A helical minibinder against a DUF7352 domain

A surface made of strands and loops offers a binder three kinds of chemistry: nonpolar patches to cover, exposed backbone to hydrogen-bond, and charges to pair. The problem is to meet all three with side chains projecting from helices. Here the target is a DUF7352 domain-containing protein from a marine sediment metagenome, and the binder has 89 residues. All structures and outcomes are computed predictions, untested by experiment.

Target sequence: MKAVWKYPTKPDIFGHELPEGAQVVHFDMQHGEPTMWVLVDTDAPLDQRPFLVAGTGHELPVDARYIASCIDRELGLVWHLFEPLAGGH

Starting binder: MKSPKEILEELKKEFEEKVKEVKNRREFLKLLNKFVDIIREIVEEFMERPEFYSEEEVEKFRFKMLKFILEKWFEFVKEEEKRKKKKKQ

Predicted starting complex, target first:
């Protein structure tokens, strides 16, 4: 079965346990926190996935796949969400 | 008083010792989340003392620590996958 679940994010890196094959579908401020919404298969086995949130202008520590951005209007910042990639390709 | 470079090397050593006790991806991400919280606190302390620490120094410290942790994650995942393949054979 498919569902959309939400997970907190925070600046720099963090990890979440997500159903396998989970896809981030929205990233926005909710209740003052940058939050990600993830399309999941609720029957899939769990996987351990790291993510990156970076402010505009910050260098990324590793190669990463861009996912989404959101505007934090209270702080006047823009947050960018990425998934880190293994080195090489 | 320790420099950002000295703290960086101490944290890397502490992380390497703690990761030896990690058995699976779930435990690794718990350790990762804990160390990133520690790094965030240290960065905040550096930023409170701009007469001693430039923004560039602090950003280099953050960057190097995050890169180190993520590279260890990818190494851990790769080694775990090798062990699973050997058991199957």
């Amino acid at each position: 079965m498919k569902a959309v679940w939400k997970y907190p994010t925070k600046p720099d890196i963090f990890g979440h346990e997500l159903p396998e094959g989970a896809q981030v579908v929205h990233f926005d401020m909710q209740h003052g926190e940058p939050t990600m919404w993830v399309l999941v298969d609720t029957d899939a086995p769990l996987d351990q996935r790291p993510f990156l949130v970076a402010g505009t202008g910050h260098e990324l520590p590793v190669d990463a796949r861009y996912i989404a951005s959101c505007i934090d209007r209270e702080l006047g910042l823009v947050w960018h969400l990425f998934e880190p990639l293994a080195g090489g390709h | 008083m320790k420099s950002p470079k000295e703290i960086l090397e101490e944290l890397k050593k502490e992380f390497e010792e703690k990761v030896k006790e990690v058995k699976n991806r779930r435990e690794f991400l718990k350790l990762l989340n804990k160390f990133v919280d520690i790094i965030r606190e240290i960065v905040e302390e550096f930023m409170e003392r701009p007469e001693f620490y430039s923004e560039e120094e602090v950003e280099k410290f953050r960057f190097k620590m995050l890169k180190f942790i993520l590279e260890k994650w990818f190494e851990f995942v790769k080694e775990e996958e090798k062990r699973k393949k050997k058991k199957k054979q």

The binder's second helix lies along target residues 10 to 17 and reaches Asp47 and Gln48. Its third helix covers the loops around target Pro61 and Ala86, and both helices meet at target Ile13. Each variant is compared with the parent, the best design so far. Swapped residues always belong to the binder.

The first variant is Leu29→Phe + Leu66→Met + Leu70→Ile + Phe74→Tyr. Leu29 rests on target Gly15 and Gln48, both other leucines touch target Ile13, and Phe74 covers target residues 84 to 86. The variant is predicted to bind more weakly than the parent. Phe29 extends to target Arg49 and Pro50, and Tyr74 hydrogen-bonds to the backbone of target Leu85, but binder Val36 and Trp73 each lose a contact. Added bulk may disturb neighboring packing.

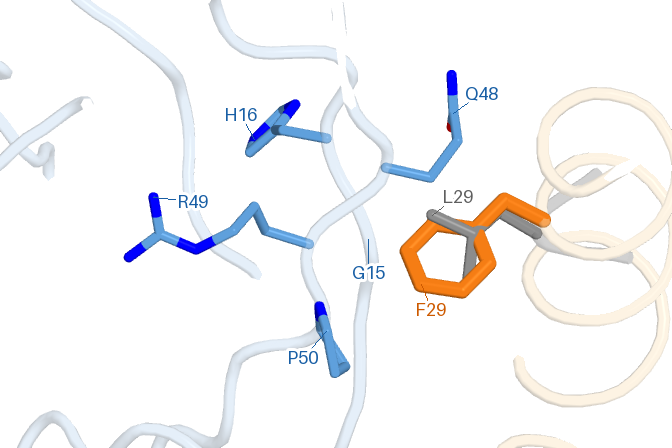
Leu29→Phe beside target Gly15, Gln48, Arg49 and Pro50, with the old side chain gray, the new one orange and target residues blue. Each close-up shows one of several predicted models, with close polar atoms joined by dashes; the discussion ignores those that don't recur across predictions.

Ile69→Val + Leu70→Gln alters two third-helix residues that touch target Ile13, with Leu70 also reaching Val62 and Pro84. With these swaps, binding should weaken greatly. No reliable pose emerges. A polar amide among nonpolar groups is a plausible cause, though the shorter valine may contribute.

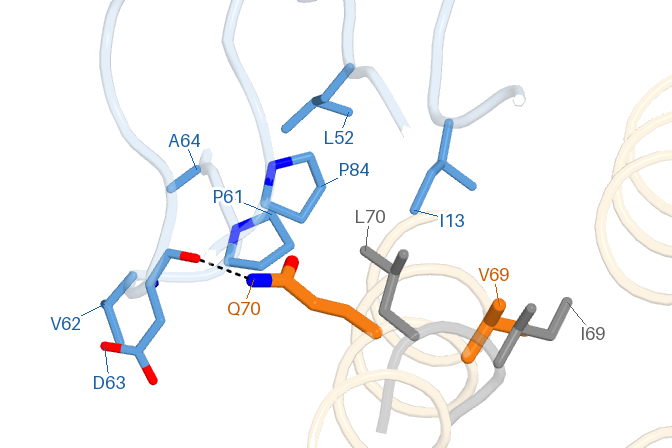
Leu70→Gln + Ile69→Val near target Ile13, Val62 and Pro84.

Phe63→Trp enlarges the ring lying against target Glu59, Leu60 and Pro61. The interface is likely about as good as the parent's. Tryptophan still touches Glu59 and Pro61 and hydrogen-bonds to the Leu60 backbone, so this loop seems to accept a larger ring without rewarding it.

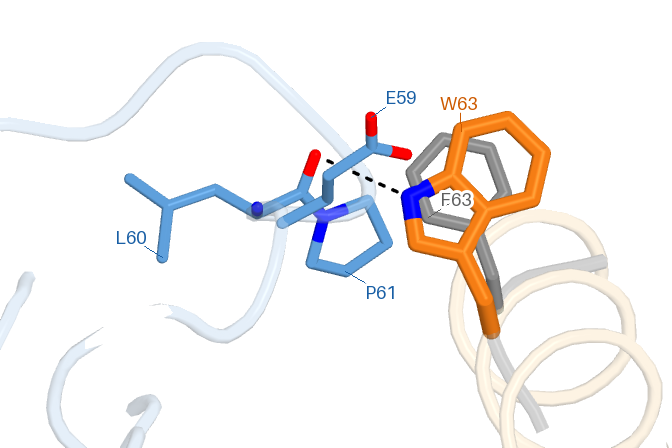
Phe63→Trp against target Glu59, Leu60 and Pro61.

In Arg26→Asn + Trp73→Tyr, the arginine starts in a salt bridge with target Glu17 and the tryptophan against target Gln48 and Pro50. This binder is expected to bind less strongly, and it cannot be placed with confidence. Either the lost charge or the smaller ring could be responsible.

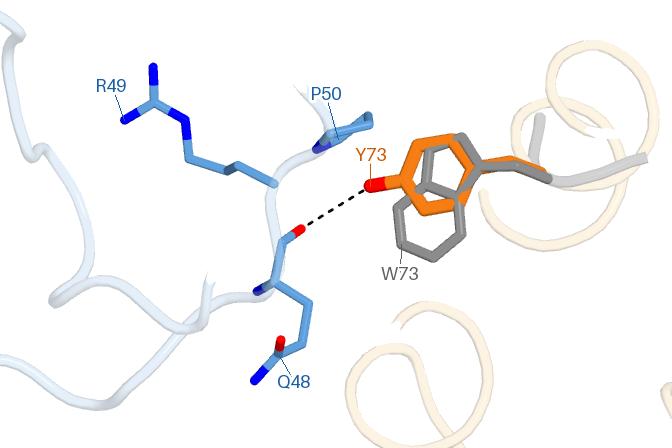
Trp73→Tyr beside target Gln48, Arg49 and Pro50.

Leu66→Phe + Phe74→Leu exchanges side chains between a position touching target Asp12, Ile13 and Pro61 and one touching Pro84, Leu85 and Ala86. The variant is predicted to be little different from the parent. Phe66 leaves Pro61, Leu74 settles on Val62 and Ala86, and binder Arg40 and Lys67 gain hydrogen bonds to the target backbone. Gains and losses may cancel.

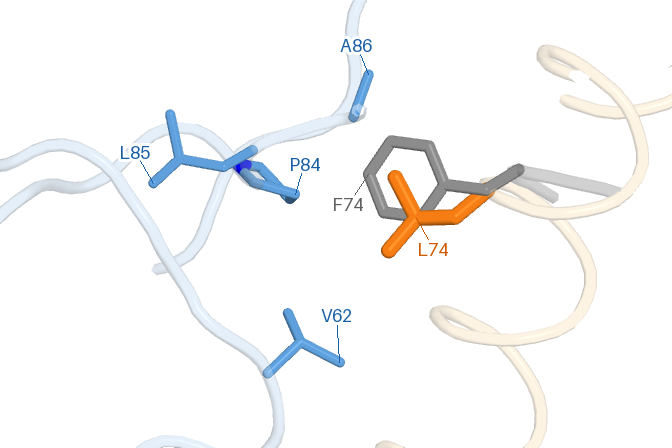
Phe74→Leu near target Val62, Pro84, Leu85 and Ala86.

Arg25→His replaces a second-helix residue that pairs with target Asp47 and leans on Gln48. This single swap should weaken binding sharply. The model finds no dependable pose. Histidine is shorter and mostly neutral, which suggests that the position needs reach, positive charge or both.

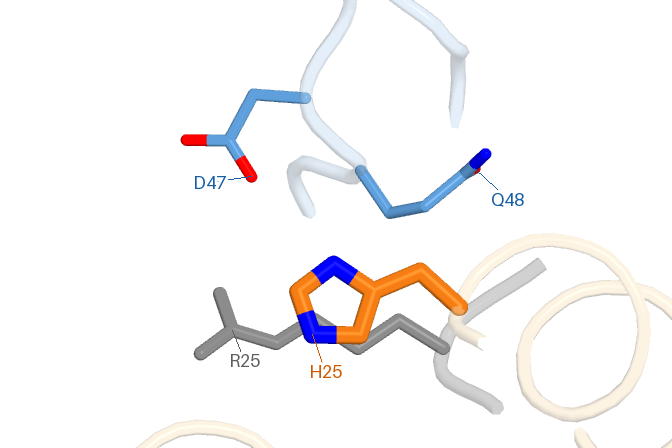
Arg25→His beside target Asp47 and Gln48.

Phe63→Tyr + Leu66→His + Trp73→Glu + Phe74→Trp changes four third-helix residues that between them cover target Ile13, Pro50, Pro61 and Pro84. The interface is likely far poorer than the parent's, with no trustworthy pose. Putting polar or charged groups on this largely nonpolar face probably costs much, though no single swap can be blamed.

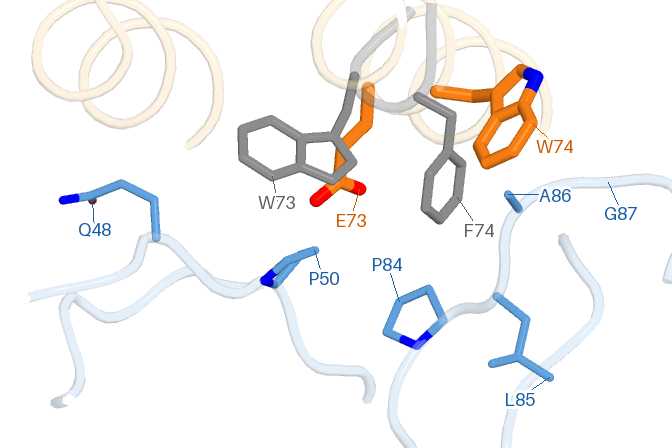
Phe74→Trp + Trp73→Glu, laid onto the parent's pose, near target Gln48, Pro50 and residues 84 to 87.

Glu59→Met changes a third-helix residue with no lasting target contact. The binder is expected to bind about as strongly as the parent. Methionine makes no lasting contact either, so its nonpolar surface apparently goes unused.

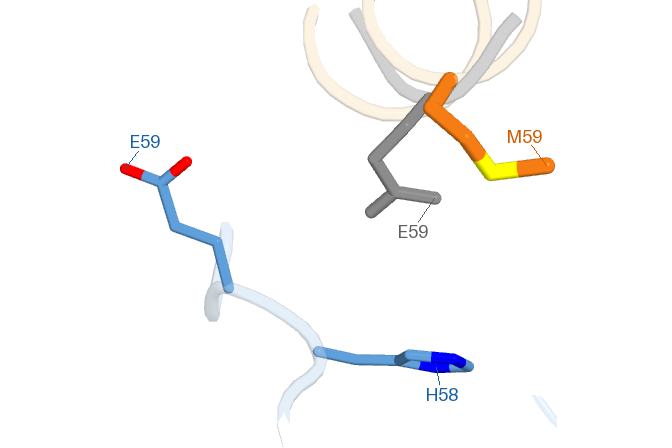
Binder Glu59→Met near target His58 and Glu59.

Leu29→Phe + Tyr53→Lys + Leu66→Thr + Phe74→Ala combines a loop position away from the target with residues touching target Gly15, Ile13 and Pro84, respectively. The variant is predicted to roughly match the parent. Phe29 again reaches target Arg49 and Pro50, Thr66 keeps Ile13 and Pro61, and Ala74 only grazes Gly87. An even result from four swaps can conceal opposing effects.

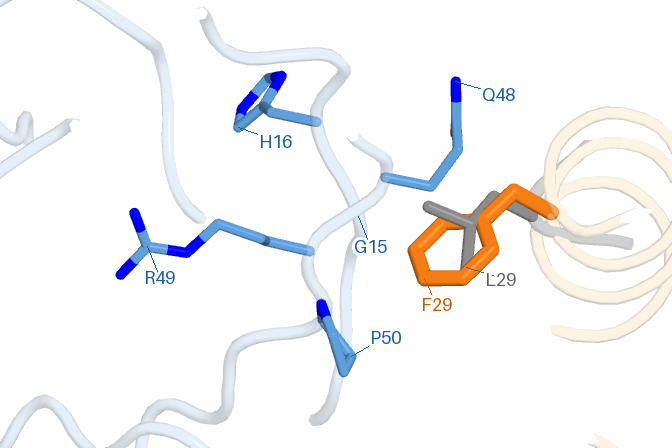
Leu29→Phe against target Gly15, Gln48, Arg49 and Pro50.

In Leu29→Ser + Asp37→Ser + Glu59→Gln + Phe63→Trp, Leu29 starts on target Gly15 and Gln48, Asp37 pairs with target Lys10, binder Glu59 is free, and Phe63 covers the Pro61 loop. Binding should weaken. Ser29 hydrogen-bonds to Gln48 but leaves Gly15, Ser37 loses the salt bridge, and Trp63 holds only target Glu59. Since Trp63 alone is neutral, the serines are the likelier cause.

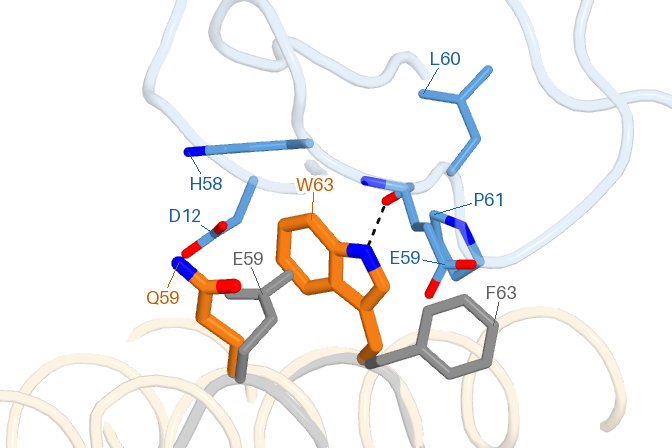
Binder Phe63→Trp + Glu59→Gln beside target residues 58 to 61.

Leu66→Thr now comes alone, replacing the leucine that touches target Asp12, Ile13 and Pro61. The interface is likely far better than the parent's, and this variant becomes the new parent. Threonine keeps Ile13 and Pro61, binder Lys67 gains a hydrogen bond to the Pro61 backbone, and binder Arg25 loses its salt bridge. A small, partly polar residue may suit the border between aspartate and nonpolar surface, but the contacts do not explain so large a gain. The three swaps that accompanied Thr66 earlier apparently offset its benefit.

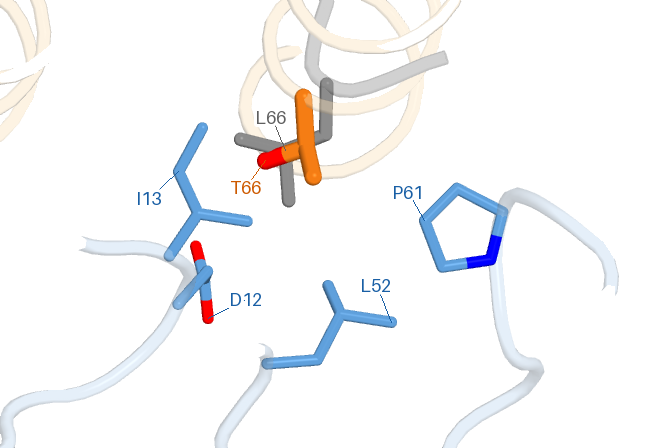
Leu66→Thr among target Asp12, Ile13 and Pro61.

Leu29→Asp + Phe63→Tyr alters a leucine now touching target Gly15, His16 and Gln48, and a ring on target Glu59 and Pro61. This binder is expected to bind far more weakly, and its placement is uncertain. Burying a carboxylate near target Glu17 could be costly, although Tyr63 also appears in an earlier large loss.

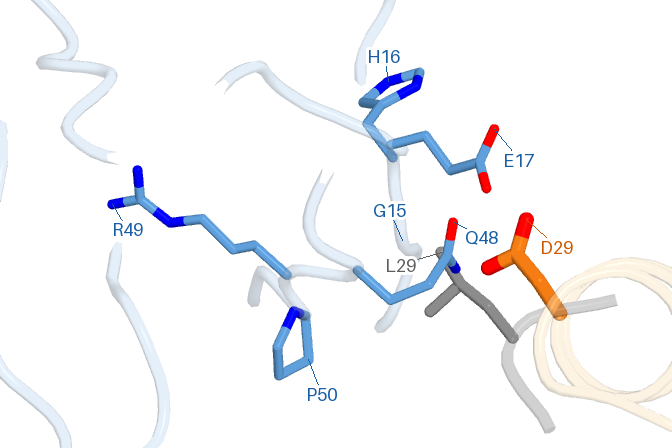
Leu29→Asp near target Gly15, His16, Glu17 and Gln48.

Next comes Leu29→Tyr + Asn33→Ser + Arg40→Glu + Glu59→Asn. Leu29 covers target Gly15, Asn33 and Arg40 hydrogen-bond to the backbone of target Gly15 and Pro11, and binder Glu59 brushes target His58. The variant is predicted to be a much weaker binder. Glu40 pairs with target Lys10, replacing a like-charge approach, and Tyr29 bonds to the Gly15 backbone. Yet both original hydrogen bonds vanish, and they may matter more than the improved charge match.

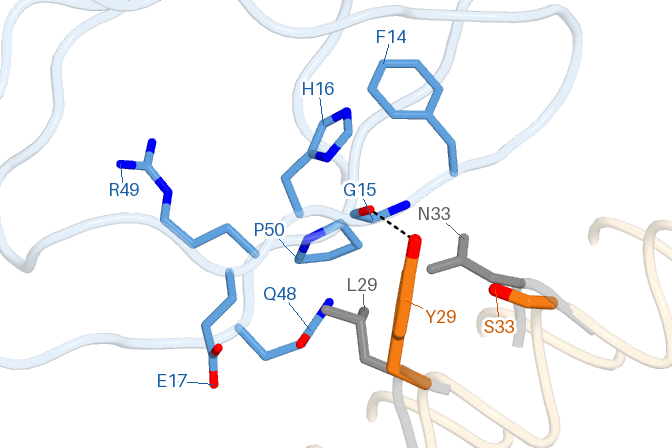
Leu29→Tyr + Asn33→Ser along target residues 14 to 17 and Gln48.

Leu29→Phe + Asn33→Val + Val36→Leu + Ile69→Leu changes two residues over target Gly15 and two on target Ile13. Binding should weaken greatly. Phe29 spreads further, but Val33 cannot bond to the backbone, Leu69 loses contact, and binder Leu32 leaves target Ile13 and Phe14. The strand seems to need a matched shape and a polar partner more than extra hydrophobic surface.

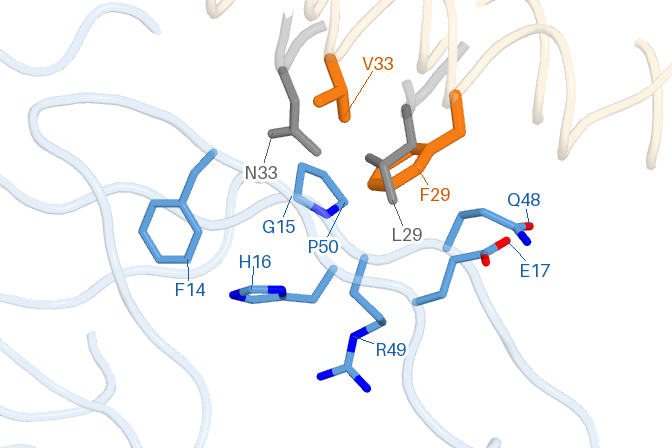
Leu29→Phe + Asn33→Val near target Phe14, Gly15, His16 and Gln48.

In Arg25→Lys + Arg49→His + Glu59→Gln + Lys67→Trp, Arg25 starts on target Gln48, binder Arg49 lies in a loop off the interface, binder Glu59 grazes target His58, and Lys67 touches and hydrogen-bonds to target Pro61. The interface is likely better than the parent's, and all four swaps carry forward. Lys25 restores the salt bridge to target Asp47, while Trp67 rests on Pro61 without the hydrogen bond. The bridge may help, as may removing an acid near target Glu59, but neither is isolated.

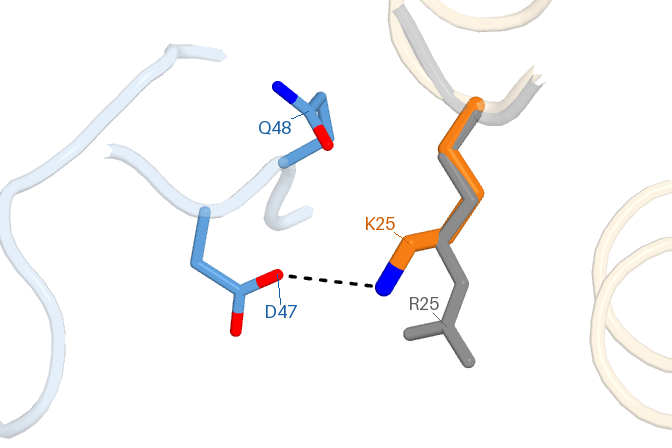
Arg25→Lys beside target Asp47 and Gln48.

Val36→Gly + Trp67→Lys removes a side chain from target Ile13 and restores the original residue over target Pro61. This binder is expected to bind more strongly, and it becomes the parent. Gly36 hardly meets Ile13, but binder Arg40 gains a hydrogen bond to that residue's backbone, Thr66 gains one to target Asp12, and Gln59 settles on target His58. Less bulk may let the helices sit closer, though the two swaps cannot be separated.

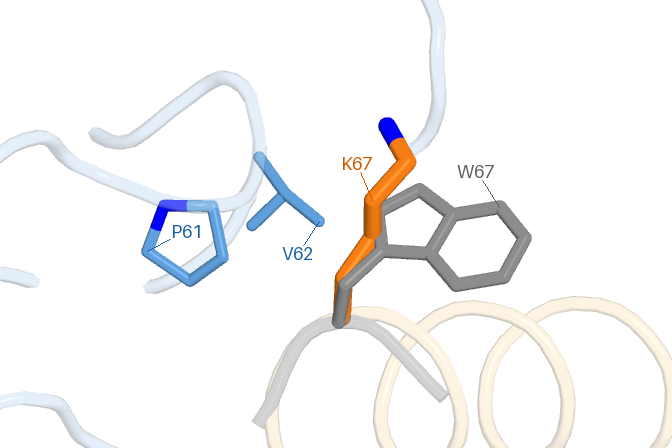
Trp67→Lys near target Pro61 and Val62.

Lys13→Glu + Leu32→Met + Glu44→Lys + Phe63→His reverses two charges away from the interface and replaces a leucine on target Ile13 and Phe14 and a ring on target residues 59 to 61. The variant is predicted to be about level with the parent. Met32 trades Phe14 for Pro50, and His63 keeps only Pro61, suggesting some latitude at both positions.

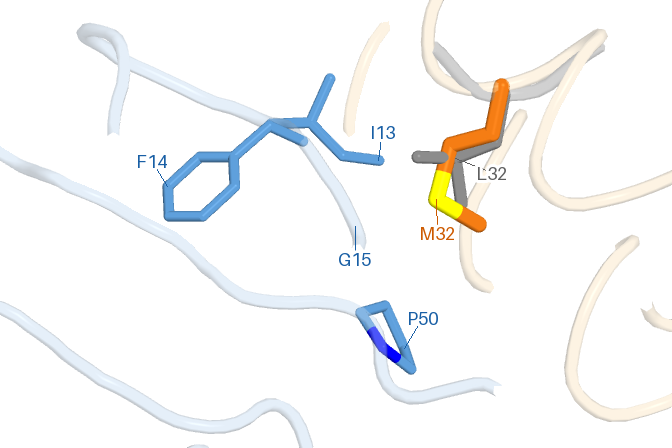
Leu32→Met among target Ile13, Phe14, Gly15 and Pro50.

Leu29→Met replaces the leucine on target Gly15, His16 and Gln48. Binding should stay about the same. Methionine gives up His16 and reaches Arg49 and Pro50, apparently an even trade for a flexible nonpolar chain.

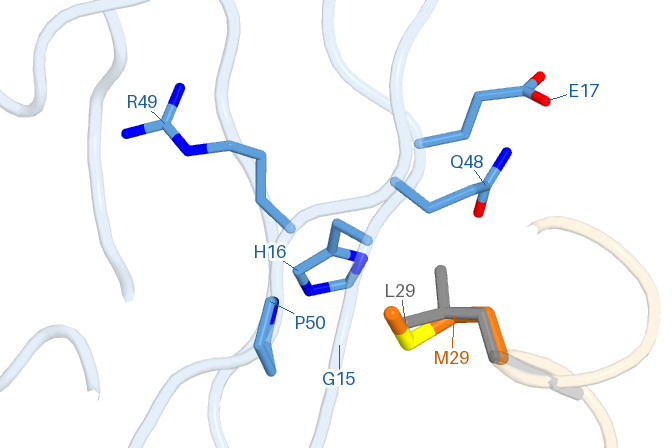
Leu29→Met near target Gly15, His16, Gln48, Arg49 and Pro50.

The best design overall therefore carries Arg25→Lys + Val36→Gly + Arg49→His + Glu59→Gln + Leu66→Thr. Its interface is modelled with confidence, and it is predicted to bind far better than the starting design.

Final binder: MKSPKEILEELKKEFEEKVKEVKNKREFLKLLNKFGDIIREIVEEFMEHPEFYSEEEVQKFRFKMTKFILEKWFEFVKEEEKRKKKKKQ

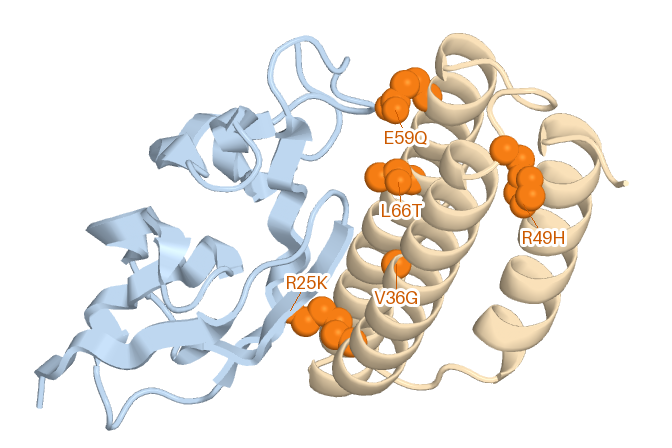
The final complex, with the target pale blue, the binder pale orange and side chains that differ from the start as orange spheres.

The predictions favor a nonpolar center, with binder Leu32, Ile69 and Leu70 around target Ile13, Trp73 on target Pro50 and Phe74 by target Pro84. Leucine or methionine suits position 29, and a ring at 63 covers target Pro61. Small residues also have a place: threonine at 66 gives the only gain traced to a single swap, and glycine at 36 belongs to an improving pair.

Around that center, the predictions favor keeping binder Asn33 and Arg40 as partners for the target backbone. The preferred design also pairs binder Lys25, Arg26, Asp37 and Arg62 with target Asp47, Glu17, Lys10 and Asp12, respectively. Histidine at 25 is disfavored on its own. On the weaker evidence of combined swaps, so are polar residues at 29, 70 and 73, and giving up backbone hydrogen bonds for a new salt bridge or more nonpolar bulk.